User: How can a small binder grip a site made largely of loops, where tryptophan and proline surfaces sit among charged side chains and a short strand offers backbone hydrogen bonds? The target is a DUF427 domain-containing protein from Streptomyces.

Target: MESRNRPHRTEAATTRSGTGTEPRWMPRPDGGRPDGRACAHTRTPFPEPAPLSEVCLPCAARGRHQIGLRHCLTCGHVGCSDSSPGAHASAHFEDSGHPVVRSLAPGEEWAWCYADQVYLDPSPGGRPAPAASLEPESVWDYPRPPALREDGRVVRVECAGHVVAETRQAVQVLETSHPPVFYVPPSDVATDLLRPAATAPTWCEWKGEATYWDVLVEDDRRSSAAWSYPAPAPGYERIAGFLAFYPGRMDCCTVGDQVVGAQRGDFYGGWITAEVRGPFKGAPGTGMW

Starting minibinder: MDEWEKFFEIFNLNEREQEYFKENFSSVEDLIEEYSEDDDYDGSLTSESGDQYAWEDGEFIQV

The predicted pose of the binder on its target:
Amino acid sequence: MESRNRPHRTEAATTRSGTGTEPRWMPRPDGGRPDGRACAHTRTPFPEPAPLSEVCLPCAARGRHQIGLRHCLTCGHVGCSDSSPGAHASAHFEDSGHPVVRSLAPGEEWAWCYADQVYLDPSPGGRPAPAASLEPESVWDYPRPPALREDGRVVRVECAGHVVAETRQAVQVLETSHPPVFYVPPSDVATDLLRPAATAPTWCEWKGEATYWDVLVEDDRRSSAAWSYPAPAPGYERIAGFLAFYPGRMDCCTVGDQVVGAQRGDFYGGWITAEVRGPFKGAPGTGMW
Amino acid sequence: MDEWEKFFEIFNLNEREQEYFKENFSSVEDLIEEYSEDDDYDGSLTSESGDQYAWEDGEFIQV
């Protein structure tokens, strides 16, 4: 369904550009979209009232984790992102016609216009735009050495009808050319389903020595289906002892409501979601999983 | 067709991504060589849909 826009009859009420009175929000140069969409909503200041809540109220009422809170710049409504099952920010747009939300996620300063389907950033002359983006991230923008990023969404790993892991405390490892790998605290893993793998430890030049685990559910054994860094190199202490799972060796991995695709190859265990853009580094042996 | 054009078309790269690759690599061959030091890297790249391509003799070959 084509988005319905409000009429764009109003020229900006602001005076000539370059007078030091700029809109608070400007479309990204390409709109964050392949077709370079524009947004006329930025020509008129938004009211930007304070957020009406600190949480997405429908999600909080059900005890659901709230991923990617969005703040409506027209009325202050706070709703969860489309990465959440409730998608309450999007539903708010559909119900109210209020076109623009900003991210409330830490470190994110972007906004999104639902009506024009474009990303907006704070106007130049303020702070530099954060590295975080509304559009799918290119994995080629990820750093070397790898960075760590906290993720509060529900991350879930299933195998043979059992929940192997479920957490709201995952840590992503972000490395150039790879989809993120999600590391789960051992307290959120069904460790009674883990067995030491026969696979010898491997070495990561950044994180140190990885040890491997089989996942065994009744008689269904998934060899070397997980790994951990029990004593990681300096800078990676946050994931010490955390478990990472190969999505291709599990039956289903999810982040929020997104089903994860597996990175190809016997060695790499990246989690592919709609949030990342490739191309991704591949390796031989993918057909023997 | 230019090797970069083939690369960009196969992986549906946007203009910013295209600029990134052209600025950081002199050729597709250089890109592949930069990341070929890993013992388990075979010179292939995978799209978001899971299609895998190897770079051979100036062409991407689906594998």

Advisor: It has to combine nonpolar packing with polar pairing. Initially, binder F7, F11 and L45 gather around target P279, while binder Y20, F21, L31 and Y35 meet target W140. Binder R16 and E17 form salt bridges with target D141 and R277, and the binder's first strand pairs with the target's backbone. All structures and outcomes here are computed, with none measured experimentally.

User: Binder D40, in a loop, only grazes target P284. What does D40A do?

Advisor: The calculation favors it, making this candidate the working design. A40 rests against target F267, whose aromatic ring probably suits a methyl group better than a carboxylate.

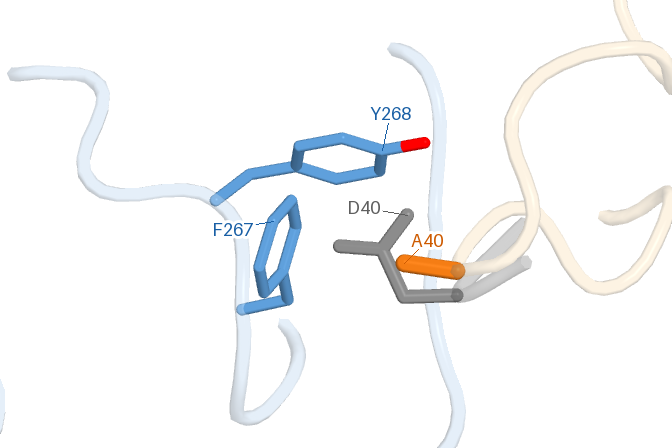
D40A is shown near target F267 and Y268, with the old side chain gray, the new one orange and target residues blue. These views use one predicted model apiece and draw its polar contacts as dashes; the text follows the consensus of the predictions, so the two can differ.

User: In the same loop, D42 lies against target A283 and P284. How does D42Y fare?

Advisor: It is disfavored, so D42 stays. Tyrosine merely brushes target T286, and the binder shifts. Binder Y35 gains contact with target S177, but binder D38, A40 and Y41 lose interactions with target Y268, F267 and K281, respectively. The ring may be too bulky for the previous arrangement.

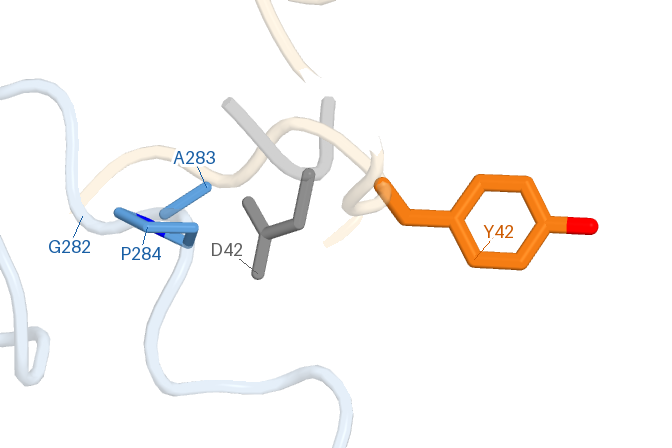
D42Y is shown with target G282, A283 and P284.

User: What about T46S? This first-strand threonine pairs its backbone with target F280.

Advisor: Serine is favored and carried forward. It keeps that hydrogen bond and contacts target R264, as threonine does in the starting design but not after D40A. Removing a methyl group may let the strand settle more comfortably.

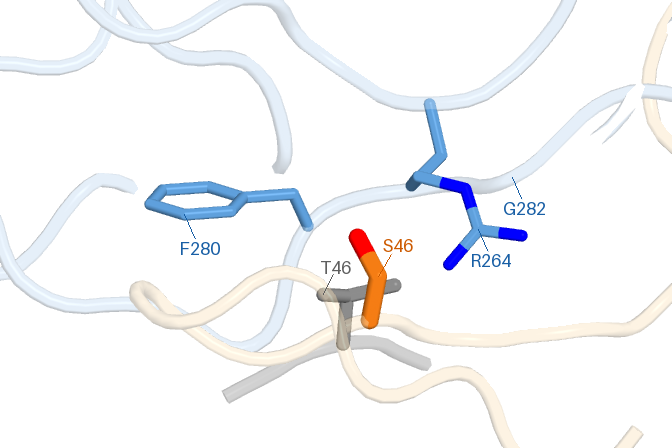
T46S appears beside target R264, F280 and G282.

User: E17, in the second helix, leans on target R277 and forms a salt bridge with it. What happens with E17Y?

Advisor: The calculation strongly disfavors this candidate, and glutamate remains. No reliable bound arrangement emerges, plausibly because a large neutral ring cannot replace the charge pairing.

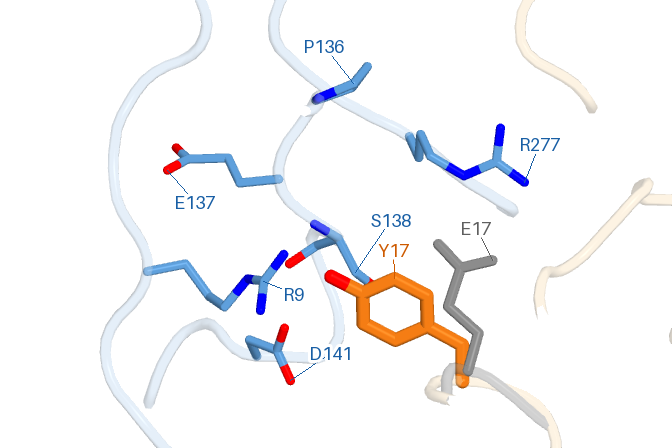
E17Y is shown with target residues including S138, D141 and R277.

User: Loop residue N14 has only marginal contact with target R277. And N14D?

Advisor: It is disfavored and dropped. Aspartate likewise just skims the arginine, forming no salt bridge. The contacts do not explain the decline.

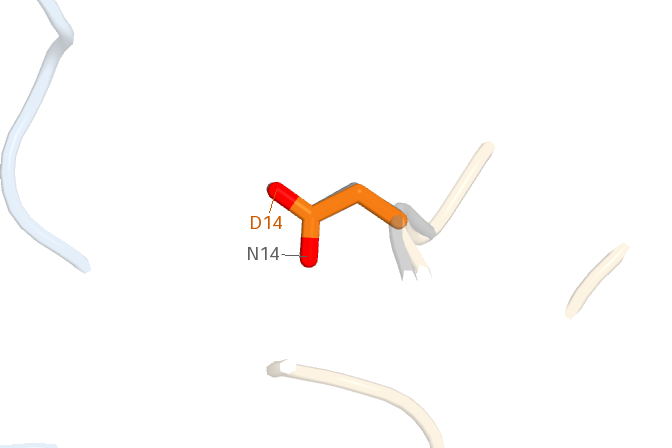
N14D is shown with no target residue near enough to draw.

User: F11, in the first helix, sits against target P279. How does F11M compare?

Advisor: Methionine is heavily disfavored, so the working design keeps F11. The binder can no longer be placed with confidence. A flat aromatic face likely fits the proline ring better than a flexible chain, even a hydrophobic one.

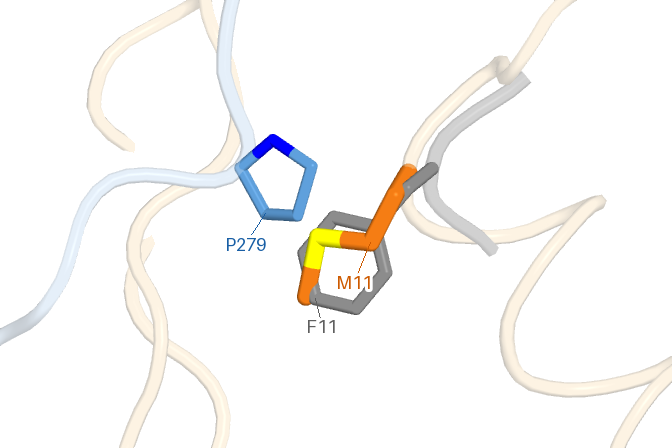
F11M appears with target P279.

User: Suppose F7Q and E17S come together. First-helix F7 touches target P279, and E17 pairs with target R277.

Advisor: That candidate is strongly disfavored, and neither replacement is kept. Its predicted placement is unreliable. Losing aromatic packing, the salt bridge or both could be responsible, but their effects cannot be separated.

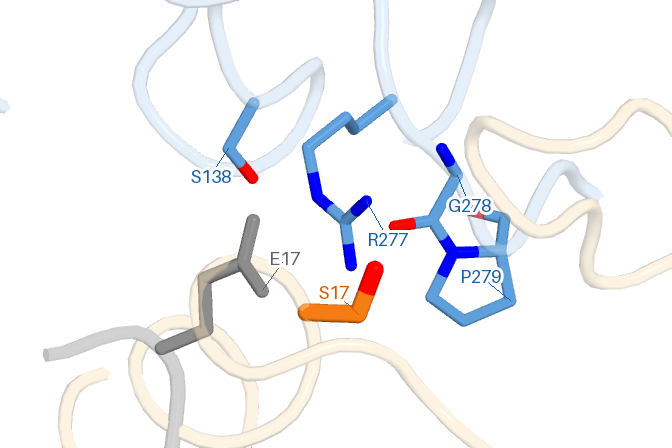
E17S, one of the paired replacements, is shown with target S138, R277, G278 and P279.

User: Y35, in the third helix, contacts target W140, R144, T176 and K281. What comes of Y35L?

Advisor: Leucine is favored by the calculation and joins the working design. Of those partners it retains W140 and K281, while binder D42 gains contact with target G282. A compact hydrophobic group may fit better against the tryptophan and the lysine's carbon chain, despite reaching fewer residues.

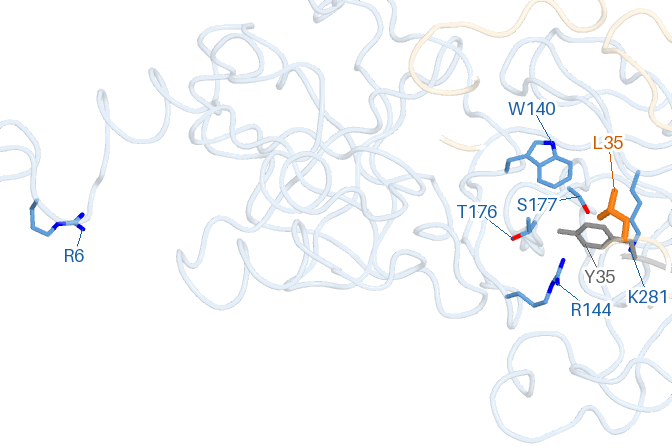
Y35L is shown among target residues including W140, R144, T176 and K281.

User: What if E17Y accompanies F21R? In the second helix, E17 pairs with target R277, and F21 touches target W140 and P279.

Advisor: The pair is disfavored by a wide margin and discarded. There is no trustworthy complex to inspect. Arginine could disturb the nonpolar packing, but E17Y already fares very poorly alone, so the cost of F21R is unknown.

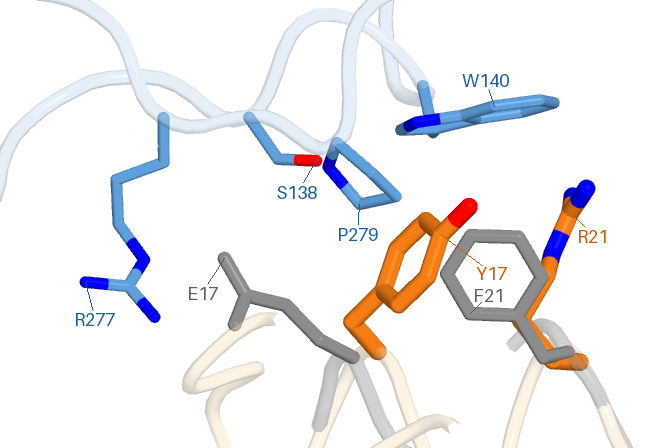
E17Y and F21R appear with target S138, W140, R277 and P279.

User: Loop residues G43 and V63 have no consistent target partner. How do G43V and V63L do together?

Advisor: The calculation favors the combination, and both carry forward. The binder repositions, with V43 against target K281 and L63 against target P284. Binder S44 gains packing and a hydrogen bond to the backbone of target A283. Binder D38 loses its interactions with target Y268 and K281, and E17 loses packing against target R277 while keeping the salt bridge. Added nonpolar contact may outweigh those losses, though neither replacement can be credited alone.

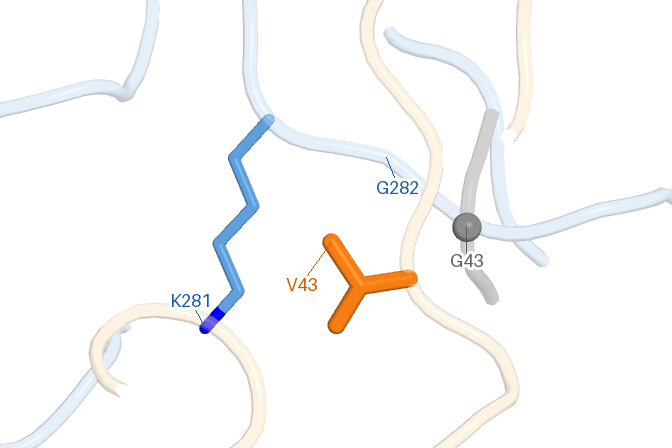
G43V, one of the paired replacements, is shown with target K281 and G282.

User: With E17 now holding target R277 through the salt bridge alone, what does E17D change?

Advisor: The calculation is essentially indifferent, so E17 stays. Aspartate preserves the bridge, suggesting that charge matters more than length here. Binder N12 loses its backbone hydrogen bond to R277, and binder R16 approaches that like charge, without an evident net penalty.

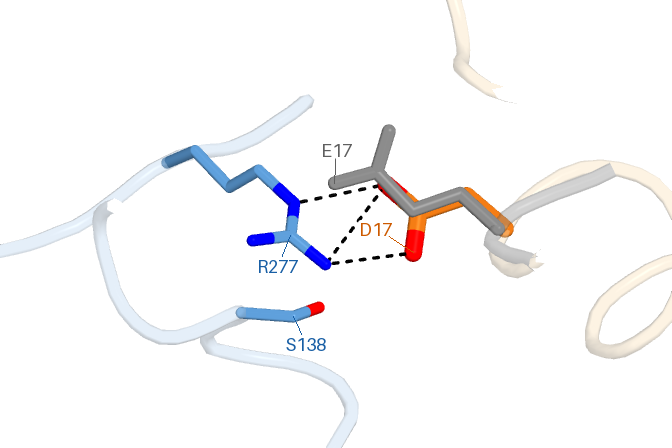
E17D appears beside target S138 and R277.

User: Loop residue E48 touches target R277 and F280 and hydrogen-bonds to the backbone of G278. What about E48N?

Advisor: It comes out about level and is not adopted. Asparagine keeps the target F280 and G278 interactions, gives up R277 and adds a hydrogen bond to the backbone of V276. The exchange seems to balance out.

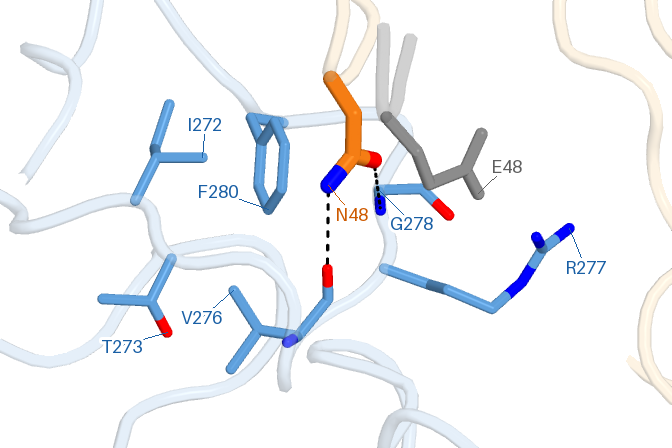
E48N is shown with target residues including V276, R277, G278 and F280.

User: First-strand L45 rests on target P279. How is L45Y received?

Advisor: It is sharply disfavored, leaving leucine in place. No dependable binding geometry is predicted. Tyrosine may crowd the proline and disturb the neighbouring backbone pairing.

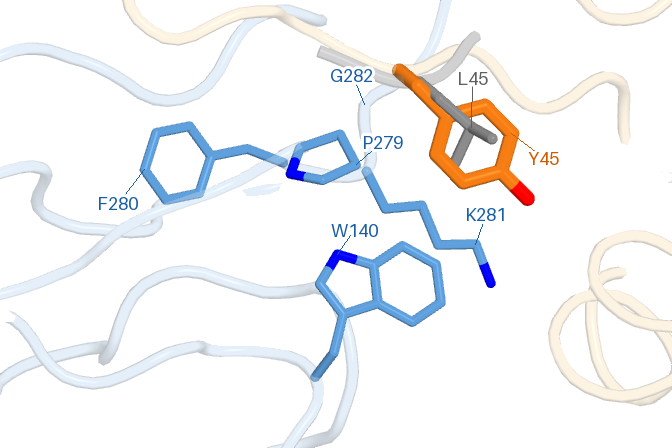
L45Y appears with target W140 and P279 through G282.

User: And E48R, replacing the glutamate that contacts target R277, G278 and F280?

Advisor: The calculation disfavors it, so E48 remains. Arginine instead lies against target I272 and A274 and hydrogen-bonds to the backbones of A274 and V276. Since neutral asparagine is tolerated, the likely cost is losing the G278 and F280 contacts or bringing positive charge near target R277.

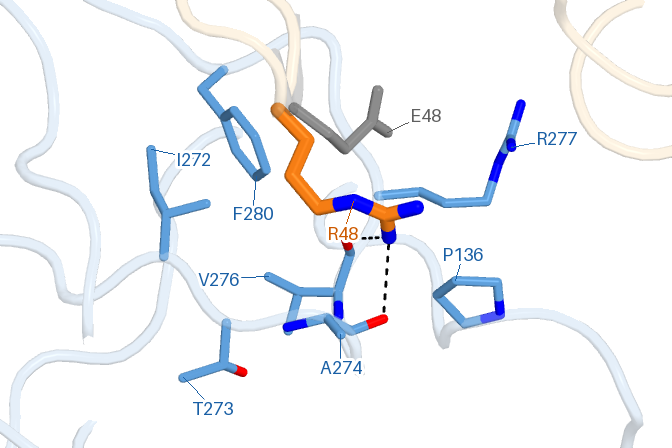
E48R is shown with target residues including I272, A274, V276, R277 and F280.

User: Which design ranks highest overall, and what does this target want from a binder?

Advisor: The best carries D40A, Y35L, G43V, T46S and V63L. It is strongly favored over the start, and its interface is predicted with confidence.

Final design: MDEWEKFFEIFNLNEREQEYFKENFSSVEDLIEELSEDDAYDVSLSSESGDQYAWEDGEFIQL

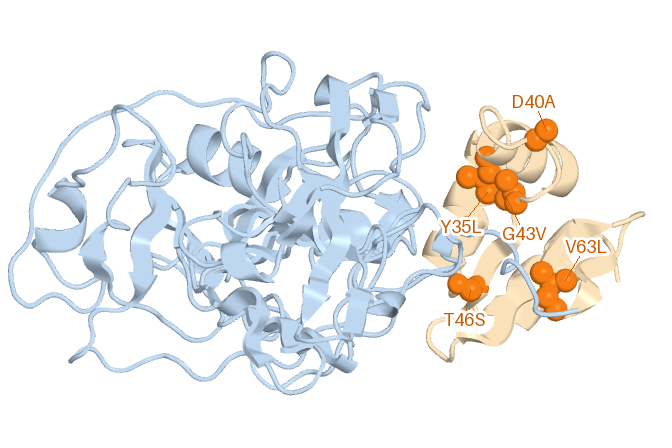
The whole final complex shows the target in pale blue, the binder in pale orange and side chains differing from the start as orange spheres.

The predictions favor nonpolar cover for two target residues: binder F7, F11, F21 and L45 around P279, and binder Y20, F21, L31 and L35 around W140. Shape matters, with phenylalanine preferred to methionine at 11, and leucine to tyrosine at 35 and 45.

Around that core, they favor an acidic residue at binder position 17 for target R277, and retain binder R16 opposite target D141. Binder S44 and S46 pair with the backbone of target G282 and F280, while glutamate or asparagine at binder 48 reaches target G278. The binder's loops do better with alanine at 40 and with V43 and L63 together. The predictions argue against tyrosine at 17 or 42, aspartate at 14 and arginine at 48.